# Designing a minibinder against the yeast TFIIS N-terminal domain

The binder covers a largely helical surface on the N-terminal domain of transcription elongation factor S-II (TFIIS) from Saccharomyces cerevisiae. Here hydrophobic side chains lie among lysines, glutamates, asparagines and an arginine. The binder has 86 residues and meets this surface with its second and third helices.

Target sequence: EVLVHVKNLEKNKSNDAAVLEILHVLDKEFVPTEKLLRETKVGVEVNKFKKSTNVEISKLVKKMISSWKDAINKN

Starting binder sequence: SNYMREAEEKAAKAKKALAEARRVKQAMKEEGPTEELDDKLWDLFTEIDEYANEMDEALRKAGVDDKEVIRRADRLFAQAMNVLKQ

Structure prediction before any mutation:
């Protein structure tokens, strides 16, 4: 499930609307754990959009990463 | 083989990034956390993870036993995670 979304992010990286849609799905469905970050490339692939020139994308990514850091530190 | 050389190269890059991550973490402790240092730490964490995955693939192509490949990659990831969580 997460792996499919990660593949689609890379496939559609030039399509901002598709990227936003995929990121919103990941934001809802992906619960960050150390195991999931290790087993998937979601952290690596999402981080690539942190400096996107599309402000909606970069803002969403920074929010997601911040929540991921919080979740990881509580464990 | 070329795959073993590739694997050692990726391991070396991961270790270099890990050393930099430790330096960034130390700077955060001494100067206080900033958005720039925190972003850099996360960038380094994902970089280490990517190099570990690339090392993993190269080792598998070289024919290294699956248990050994997993052990080496998990060790790098665990070290990076420990820095992130300090």
């Amino acid at each position: 499930e997460v792996l499919v979304h990660v593949k689609n992010l890379e496939k559609n990286k030039s399509n901002d609307a598709a990227v936003l849609e995929i990121l919103h799905v990941l934001d809802k469905e992906f619960v960050p754990t150390e195991k999931l970050l290790r087993e998937t490339k979601v952290g690596v692939e999402v981080n690539k959009f942190k400096k996107s020139t599309n402000v909606e994308i970069s803002k969403l990514v920074k929010k997601m990463i911040s929540s991921w850091k919080d979740a990881i530190n509580k464990n | 083989s070329n795959y073993m050389r590739e694997a050692e190269e990726k391991a070396a890059k991961a270790k270099k990034a890990l050393a930099e991550a430790r330096r960034v973490k130390q700077a955060m402790k001494e100067e206080g956390p900033t958005e720039e240092l925190d972003d850099k730490l996360w960038d380094l964490f994902t970089e280490i993870d990517e190099y570990a995955n690339e090392m993993d693939e190269a080792l598998r192509k070289a024919g290294v036993d699956d248990k050994e490949v997993i052990r080496r990659a998990d060790r790098l990831f665990a070290q990076a995670m420990n820095v992130l969580k300090q």

Every structure and binding outcome here is computed, not measured. Each trial mutates the current lead, the best design up to that point. Target residues are marked as such; all others belong to the binder.

## Trial 1

Q: Before I order N53H with E54D, does the pair hurt binding to the target?

A: No, it is predicted to help, and this variant becomes the current lead. On helix 2, N53 hydrogen-bonds to target R38, whereas H53 rests against target K41. Neither side chain at 54 makes a lasting contact. The ring lying against the lysine may explain the gain, though the mutations are not tested separately.

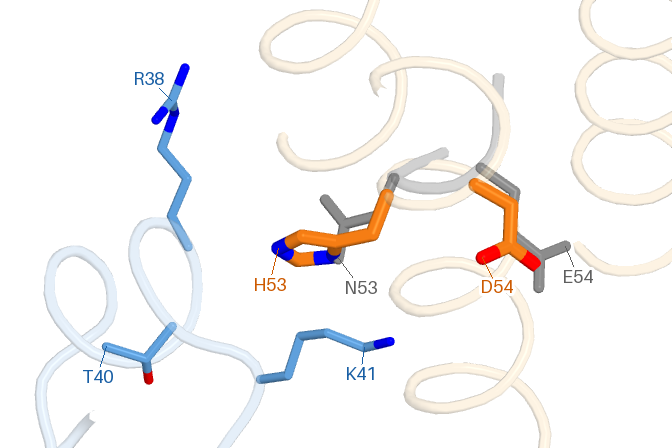
N53H and E54D near target R38, T40 and K41, with old side chains gray, new ones orange and target residues blue. These views use one predicted model apiece and draw its polar contacts as dashes; the discussion ignores those that don't recur across predictions.

## Trial 2

Q: Would the D38W, T46Q, M81H variant bind more weakly than the current lead, or more strongly?

A: Far more weakly, by prediction, so it is dropped. On helix 2, W38 gives up the salt bridge to target K69 and only grazes the surface. Q46 trades a hydrogen bond to target N47 for one to the backbone of target V44. On helix 3, H81 keeps methionine's neighbors, target E34 and I72. The lost charge pair plausibly contributes.

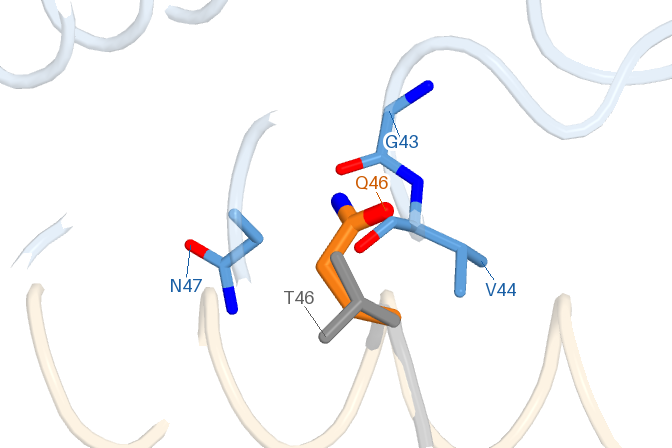
T46Q beside target G43, V44 and N47.

## Trial 3

Q: What is the predicted binding consequence of D39Y, W42F and F77L?

A: Decline. The current lead stays. Y39 still touches target K50 but cannot form aspartate's salt bridge. F42 lacks tryptophan's ring NH, losing the hydrogen bond to target N47, and no longer reaches target I72. On helix 3, F77 lies against target L37 and R38, while the smaller L77 only brushes the arginine.

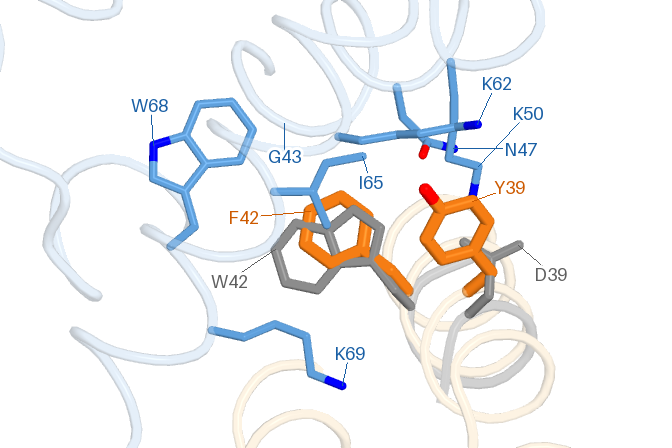
W42F and D39Y with target N47, K50, K62, I65, W68 and K69.

## Trial 4

Q: Does the W42F, T46L, E50V variant retain less affinity than the current lead?

A: Yes, it is predicted to retain far less and is set aside. F42 again loses target I72 and the bond to target N47. L46 has no hydroxyl to bond with that asparagine, and D43 loses its bond there too. V50 keeps glutamate's contact with target V44. Stripping target N47 of its polar partners is a likely cost.

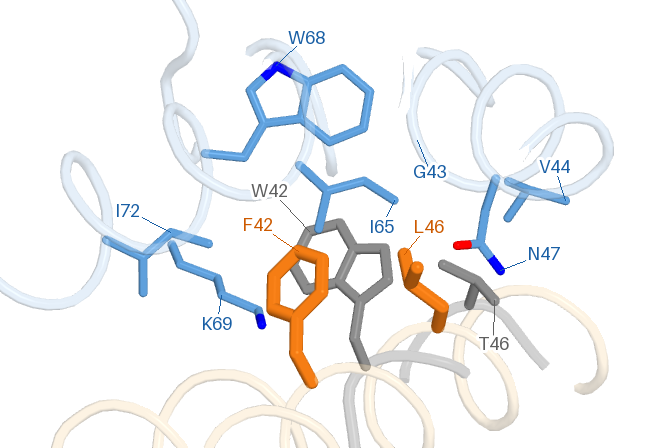
W42F and T46L among target V44, N47, I65, W68, K69 and I72.

## Trial 5

Q: What is the net effect on binding when the current lead receives H53Y, D74Y and K85W?

A: A large predicted loss, so none is kept. Y53 lies against target K41 as histidine does. Helix 3, however, loses the salt bridges from D74 to target R38 and from K85 to target E34. W85 settles against target K69, I72 and N73, but these contacts apparently cannot compensate.

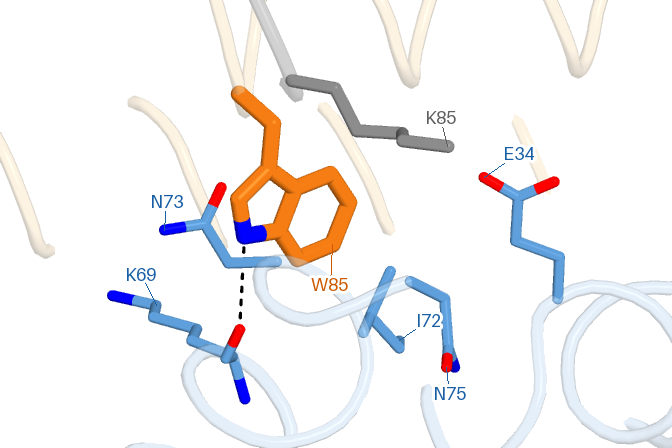
K85W with target E34, K69, I72, N73 and N75.

## Trial 6

Q: Would D38S, E50F and F77Q help or hurt the interaction?

A: Hurt, the prediction says, and the current lead stands. S38 replaces the salt bridge to target K69 with hydrogen bonding, and F50 stays against target V44. Q77 bonds to the backbone of target R38 but leaves target L37. W42 and M81 also slip off target I72, so reduced hydrophobic contact may be part of the cost.

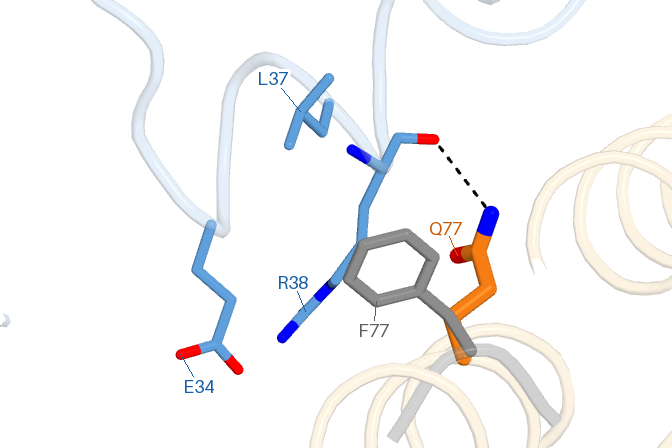
F77Q beside target E34, L37 and R38.

## Trial 7

Q: Before W42H, H53D and F77Q go on the order sheet, do they hurt binding?

A: Yes, predicted binding suffers greatly, and they are discarded. The variant cannot be placed reliably, so its contacts are unknown. In the current lead, W42 covers target I65, W68, K69 and I72, H53 meets target K41, and F77 meets target L37 and R38. Smaller, more polar replacements probably cover those surfaces poorly.

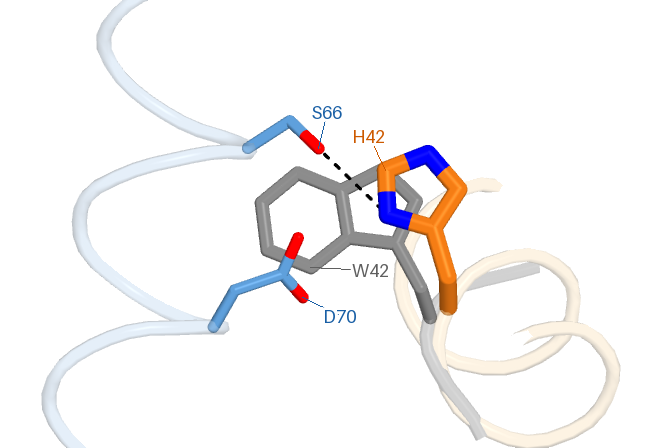
W42H, with the old binder laid onto the new pose, near target S66 and D70.

## Trial 8

Q: Would the K40R, A73G, L84Q variant be a weaker or a stronger binder than the current lead?

A: Stronger, by prediction, and it becomes the current lead. The mutated residues explain little: position 40 on helix 2 has no persistent contact before or after, and G73 and Q84 on helix 3 only skim the target. The benefit may be indirect, since target R38 gains a salt bridge from D49 and hydrogen bonds from H53.

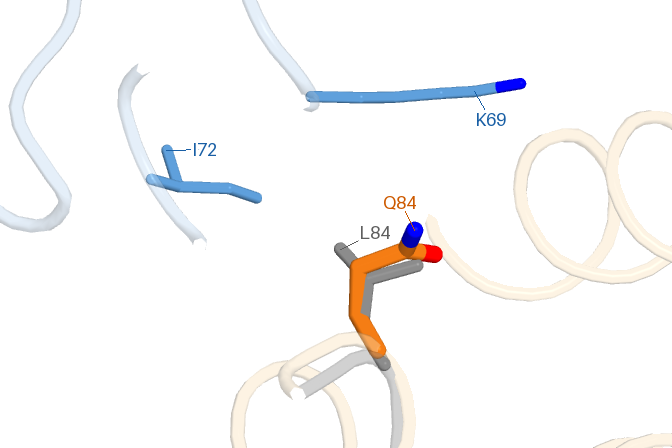
L84Q near target K69 and I72.

## Trial 9

Q: What verdict describes the computed effect of D56K, I70T and R75E on binding?

A: Improvement. All three are carried forward. On helix 2, K56 loses aspartate's salt bridge to target R38, while positions 70 and 75 on helix 3 remain without steady contacts. Elsewhere D54 gains a salt bridge to target K41 and H53 reaches target T40, although D49 loses its bridge to target R38. These mixed changes leave the cause unclear.

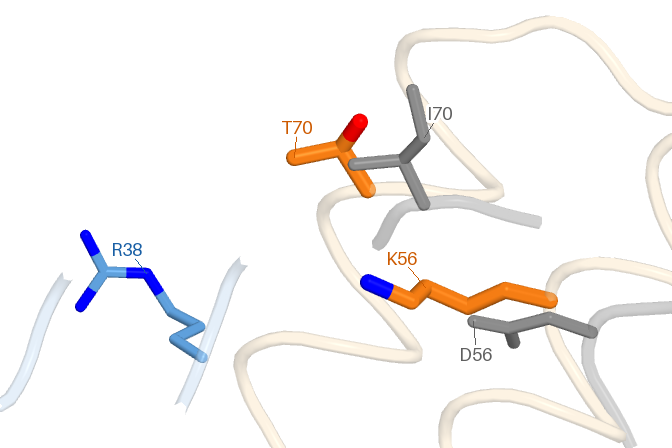
D56K and I70T with target R38.

## Trial 10

Q: Does the D39E, D74Y, F77W variant hold less affinity than the current lead?

A: Yes, far less is predicted, and it is dropped. No dependable bound arrangement emerges. In the current lead, D39 pairs with target K50, D74 grazes target R38, and F77 fits against target E34, L37 and R38. E39 preserves the charge, so crowding by the larger rings on helix 3 is one possible explanation.

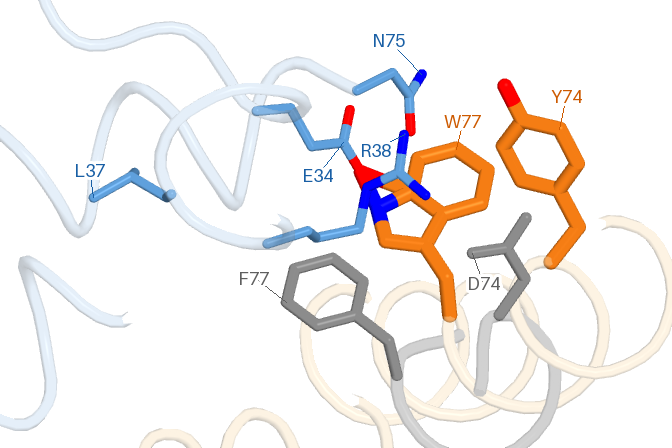
F77W and D74Y with target E34, L37, R38 and N75.

## Trial 11

Q: What is the net effect of introducing W42F, H53S and F77Y?

A: A large loss in predicted binding, so the current lead stays. The variant's position on the target is uncertain. The mutations remove the NH that W42 offers target N47, take away the H53 ring from target T40 and K41, and add a hydroxyl to the ring beside target L37. Any of these could contribute.

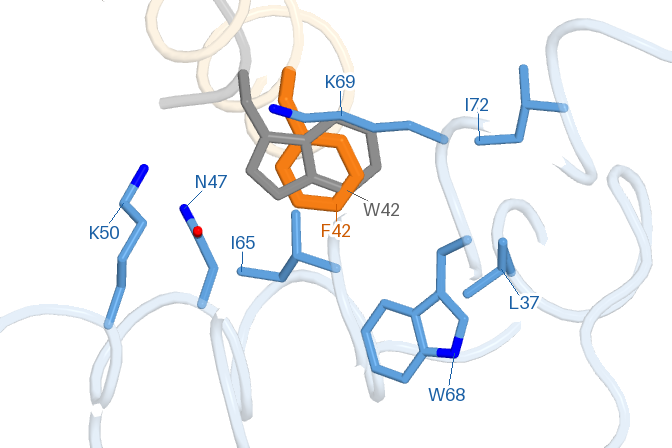
W42F among target L37, N47, K50, I65, W68, K69 and I72.

## Trial 12

Q: Would D43E with K85I help or hurt the interaction?

A: Hurt, severely by prediction, and neither is kept. No trustworthy pose shows the new contacts. On helix 2, D43 hydrogen-bonds to target N47 and pairs with target K50, a geometry that the longer glutamate may not reproduce. Isoleucine cannot replace the salt bridge from K85 to target E34.

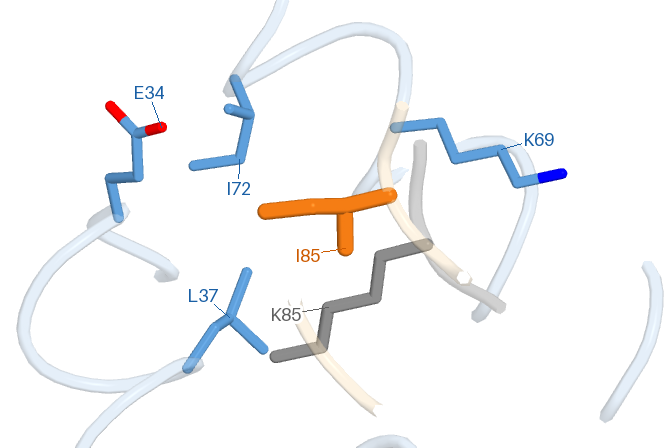
K85I, with the old binder laid onto the new pose, near target E34, L37, K69 and I72.

## Trial 13

Q: Before I order R23E, A27R and H53F, do they hurt binding?

A: No, they are predicted to be essentially neutral, and the current lead stays. Positions 23 and 27 on helix 1 do not engage the target in either design. F53 loses histidine's hydrogen bonds to the backbone of target R38 and T40 but lies along target E39, T40 and K41. Ring packing may therefore supply much of this position's value.

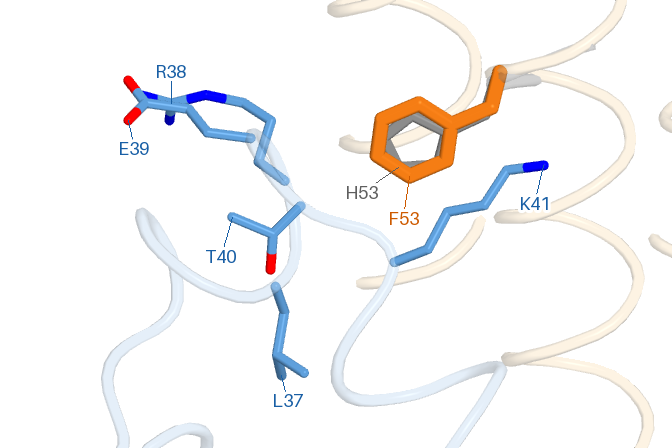
H53F beside target L37, R38, E39, T40 and K41.

## Trial 14

Q: Would the I48V, D49G, H53E variant bind more weakly or more strongly than the current lead?

A: Much more weakly, as modelled, so it is set aside. Position 48 on helix 2 has no steady contact either way, and G49 abandons target V44. E53 loses histidine's packing and backbone bonds, merely brushing target R38. The bridge from D54 to target K41 and the bonds from W42 and T46 to target N47 also disappear. Glycine may additionally loosen the helix.

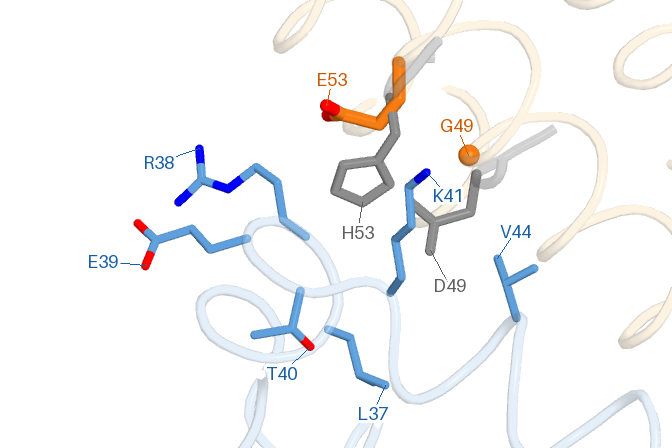
H53E and D49G with target L37, R38, E39, T40, K41 and V44.

## Trial 15

Q: What do D38W and D39Y do to predicted binding?

A: Decline. The drop is large, and neither is kept. The variant has no reliable placement. In the current lead, these aspartates form salt bridges to target K69 and K50, respectively. Each substitution also appears in an earlier losing variant, suggesting that these lysines favor small acids over bulky neutral rings.

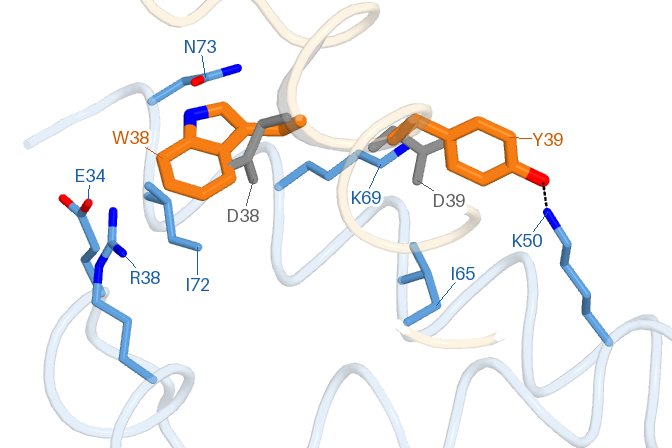
D39Y and D38W, with the old binder laid onto the new pose and target residues including K50, I65 and K69.

## Trial 16

Q: Does the D49L, V69A, G73A variant retain less affinity than the current lead?

A: No, it is predicted to hold slightly more and becomes the current lead. D49 rests against target V44, while L49 lightly touches target L37 and V44. A69 and the restored A73 on helix 3 make no steady contact. F45 gains target I72, although F77 leaves target L37 and W42 loses its bond to target N47. A nonpolar residue at 49 or a steadier helix might explain the small gain.

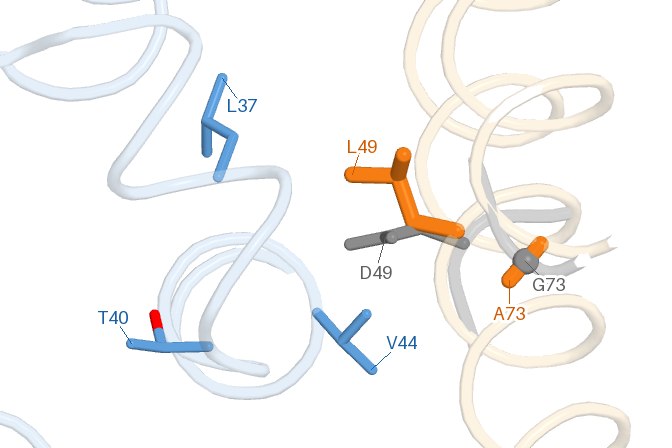
D49L and G73A with target L37, T40 and V44.

## Trial 17

Q: What is the net effect on binding of adding D54W and Q84W?

A: A net predicted loss, so both are dropped. Q84 touches target I72, and W84 adds contact with target K69 and a hydrogen bond to target N73. W54 lies against target K41 but forfeits the salt bridge. That lost charge pair may outweigh the added contact.

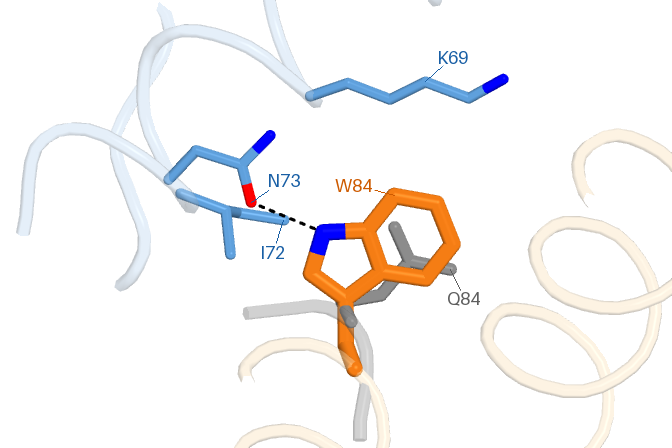
Q84W beside target K69, I72 and N73.

## Trial 18

Q: Would W42D, L49F and K85Q help or hurt the interaction?

A: Hurt, by a wide predicted margin, and the current lead stands. D42 leaves target I65, W68 and I72 and pairs with target K69, which loses its bridge to D38. Q85 gives up the salt bridge to target E34. F49 makes fuller contact than leucine, against target L37 and R38, but apparently cannot offset these losses.

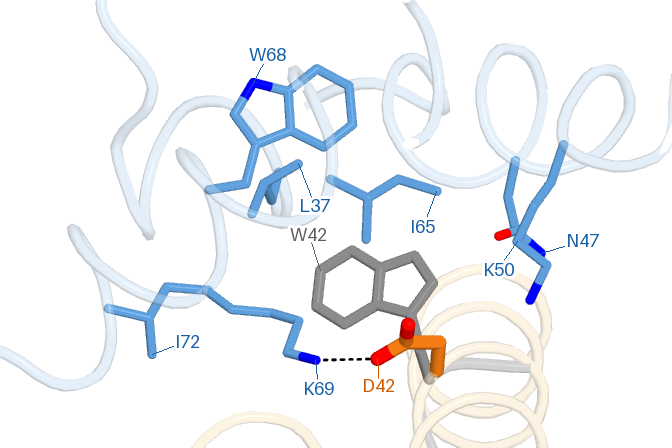
W42D among target L37, N47, K50, I65, W68, K69 and I72.

## The final design

The best design overall comes from trial 16 and is predicted to bind far better than the start. It carries K40R, D49L, N53H, E54D, D56K, V69A, I70T, R75E and L84Q.

Final binder sequence: SNYMREAEEKAAKAKKALAEARRVKQAMKEEGPTEELDDRLWDLFTEILEYAHDMKEALRKAGVDDKEATRRADELFAQAMNVQKQ

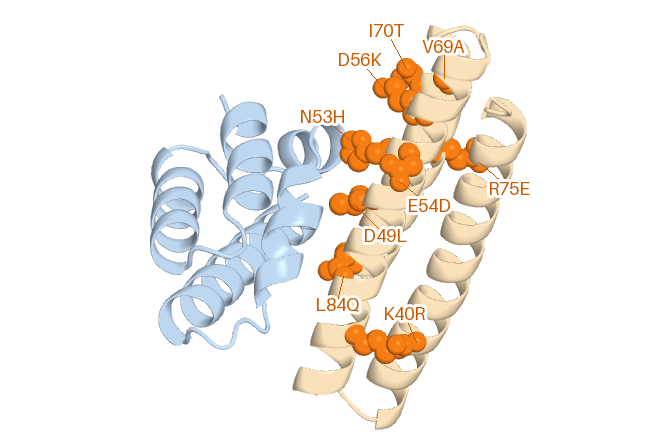
The whole final complex, with the target pale blue, the binder pale orange and side chains that differ from the start as orange spheres.

## What this target wants from a binder

Every trial combines mutations, so preferences at single positions are inferences. The predictions favor a hydrophobic center, with tryptophan at 42 spanning target I65, W68, K69 and I72. It is supported by F45 against target L37 and I72, F77 against target R38, and M81 against target E34 and I72. Every variant that replaces W42 or F77 fares worse, even with another aromatic residue.

Around that center, the predictions favor complementary charges: D38 for target K69, D39 and D43 for target K50, D54 for target K41, and K85 for target E34. The short polar side chains of D43 and T46 suit target N47. Position 53 appears to want a ring against target T40 and K41, with histidine adding backbone hydrogen bonds and phenylalanine seemingly tolerated.

The predictions argue against trading those salt bridges for bulky aromatics, removing the polar partners of target N47, and placing an acid at 42 or 53.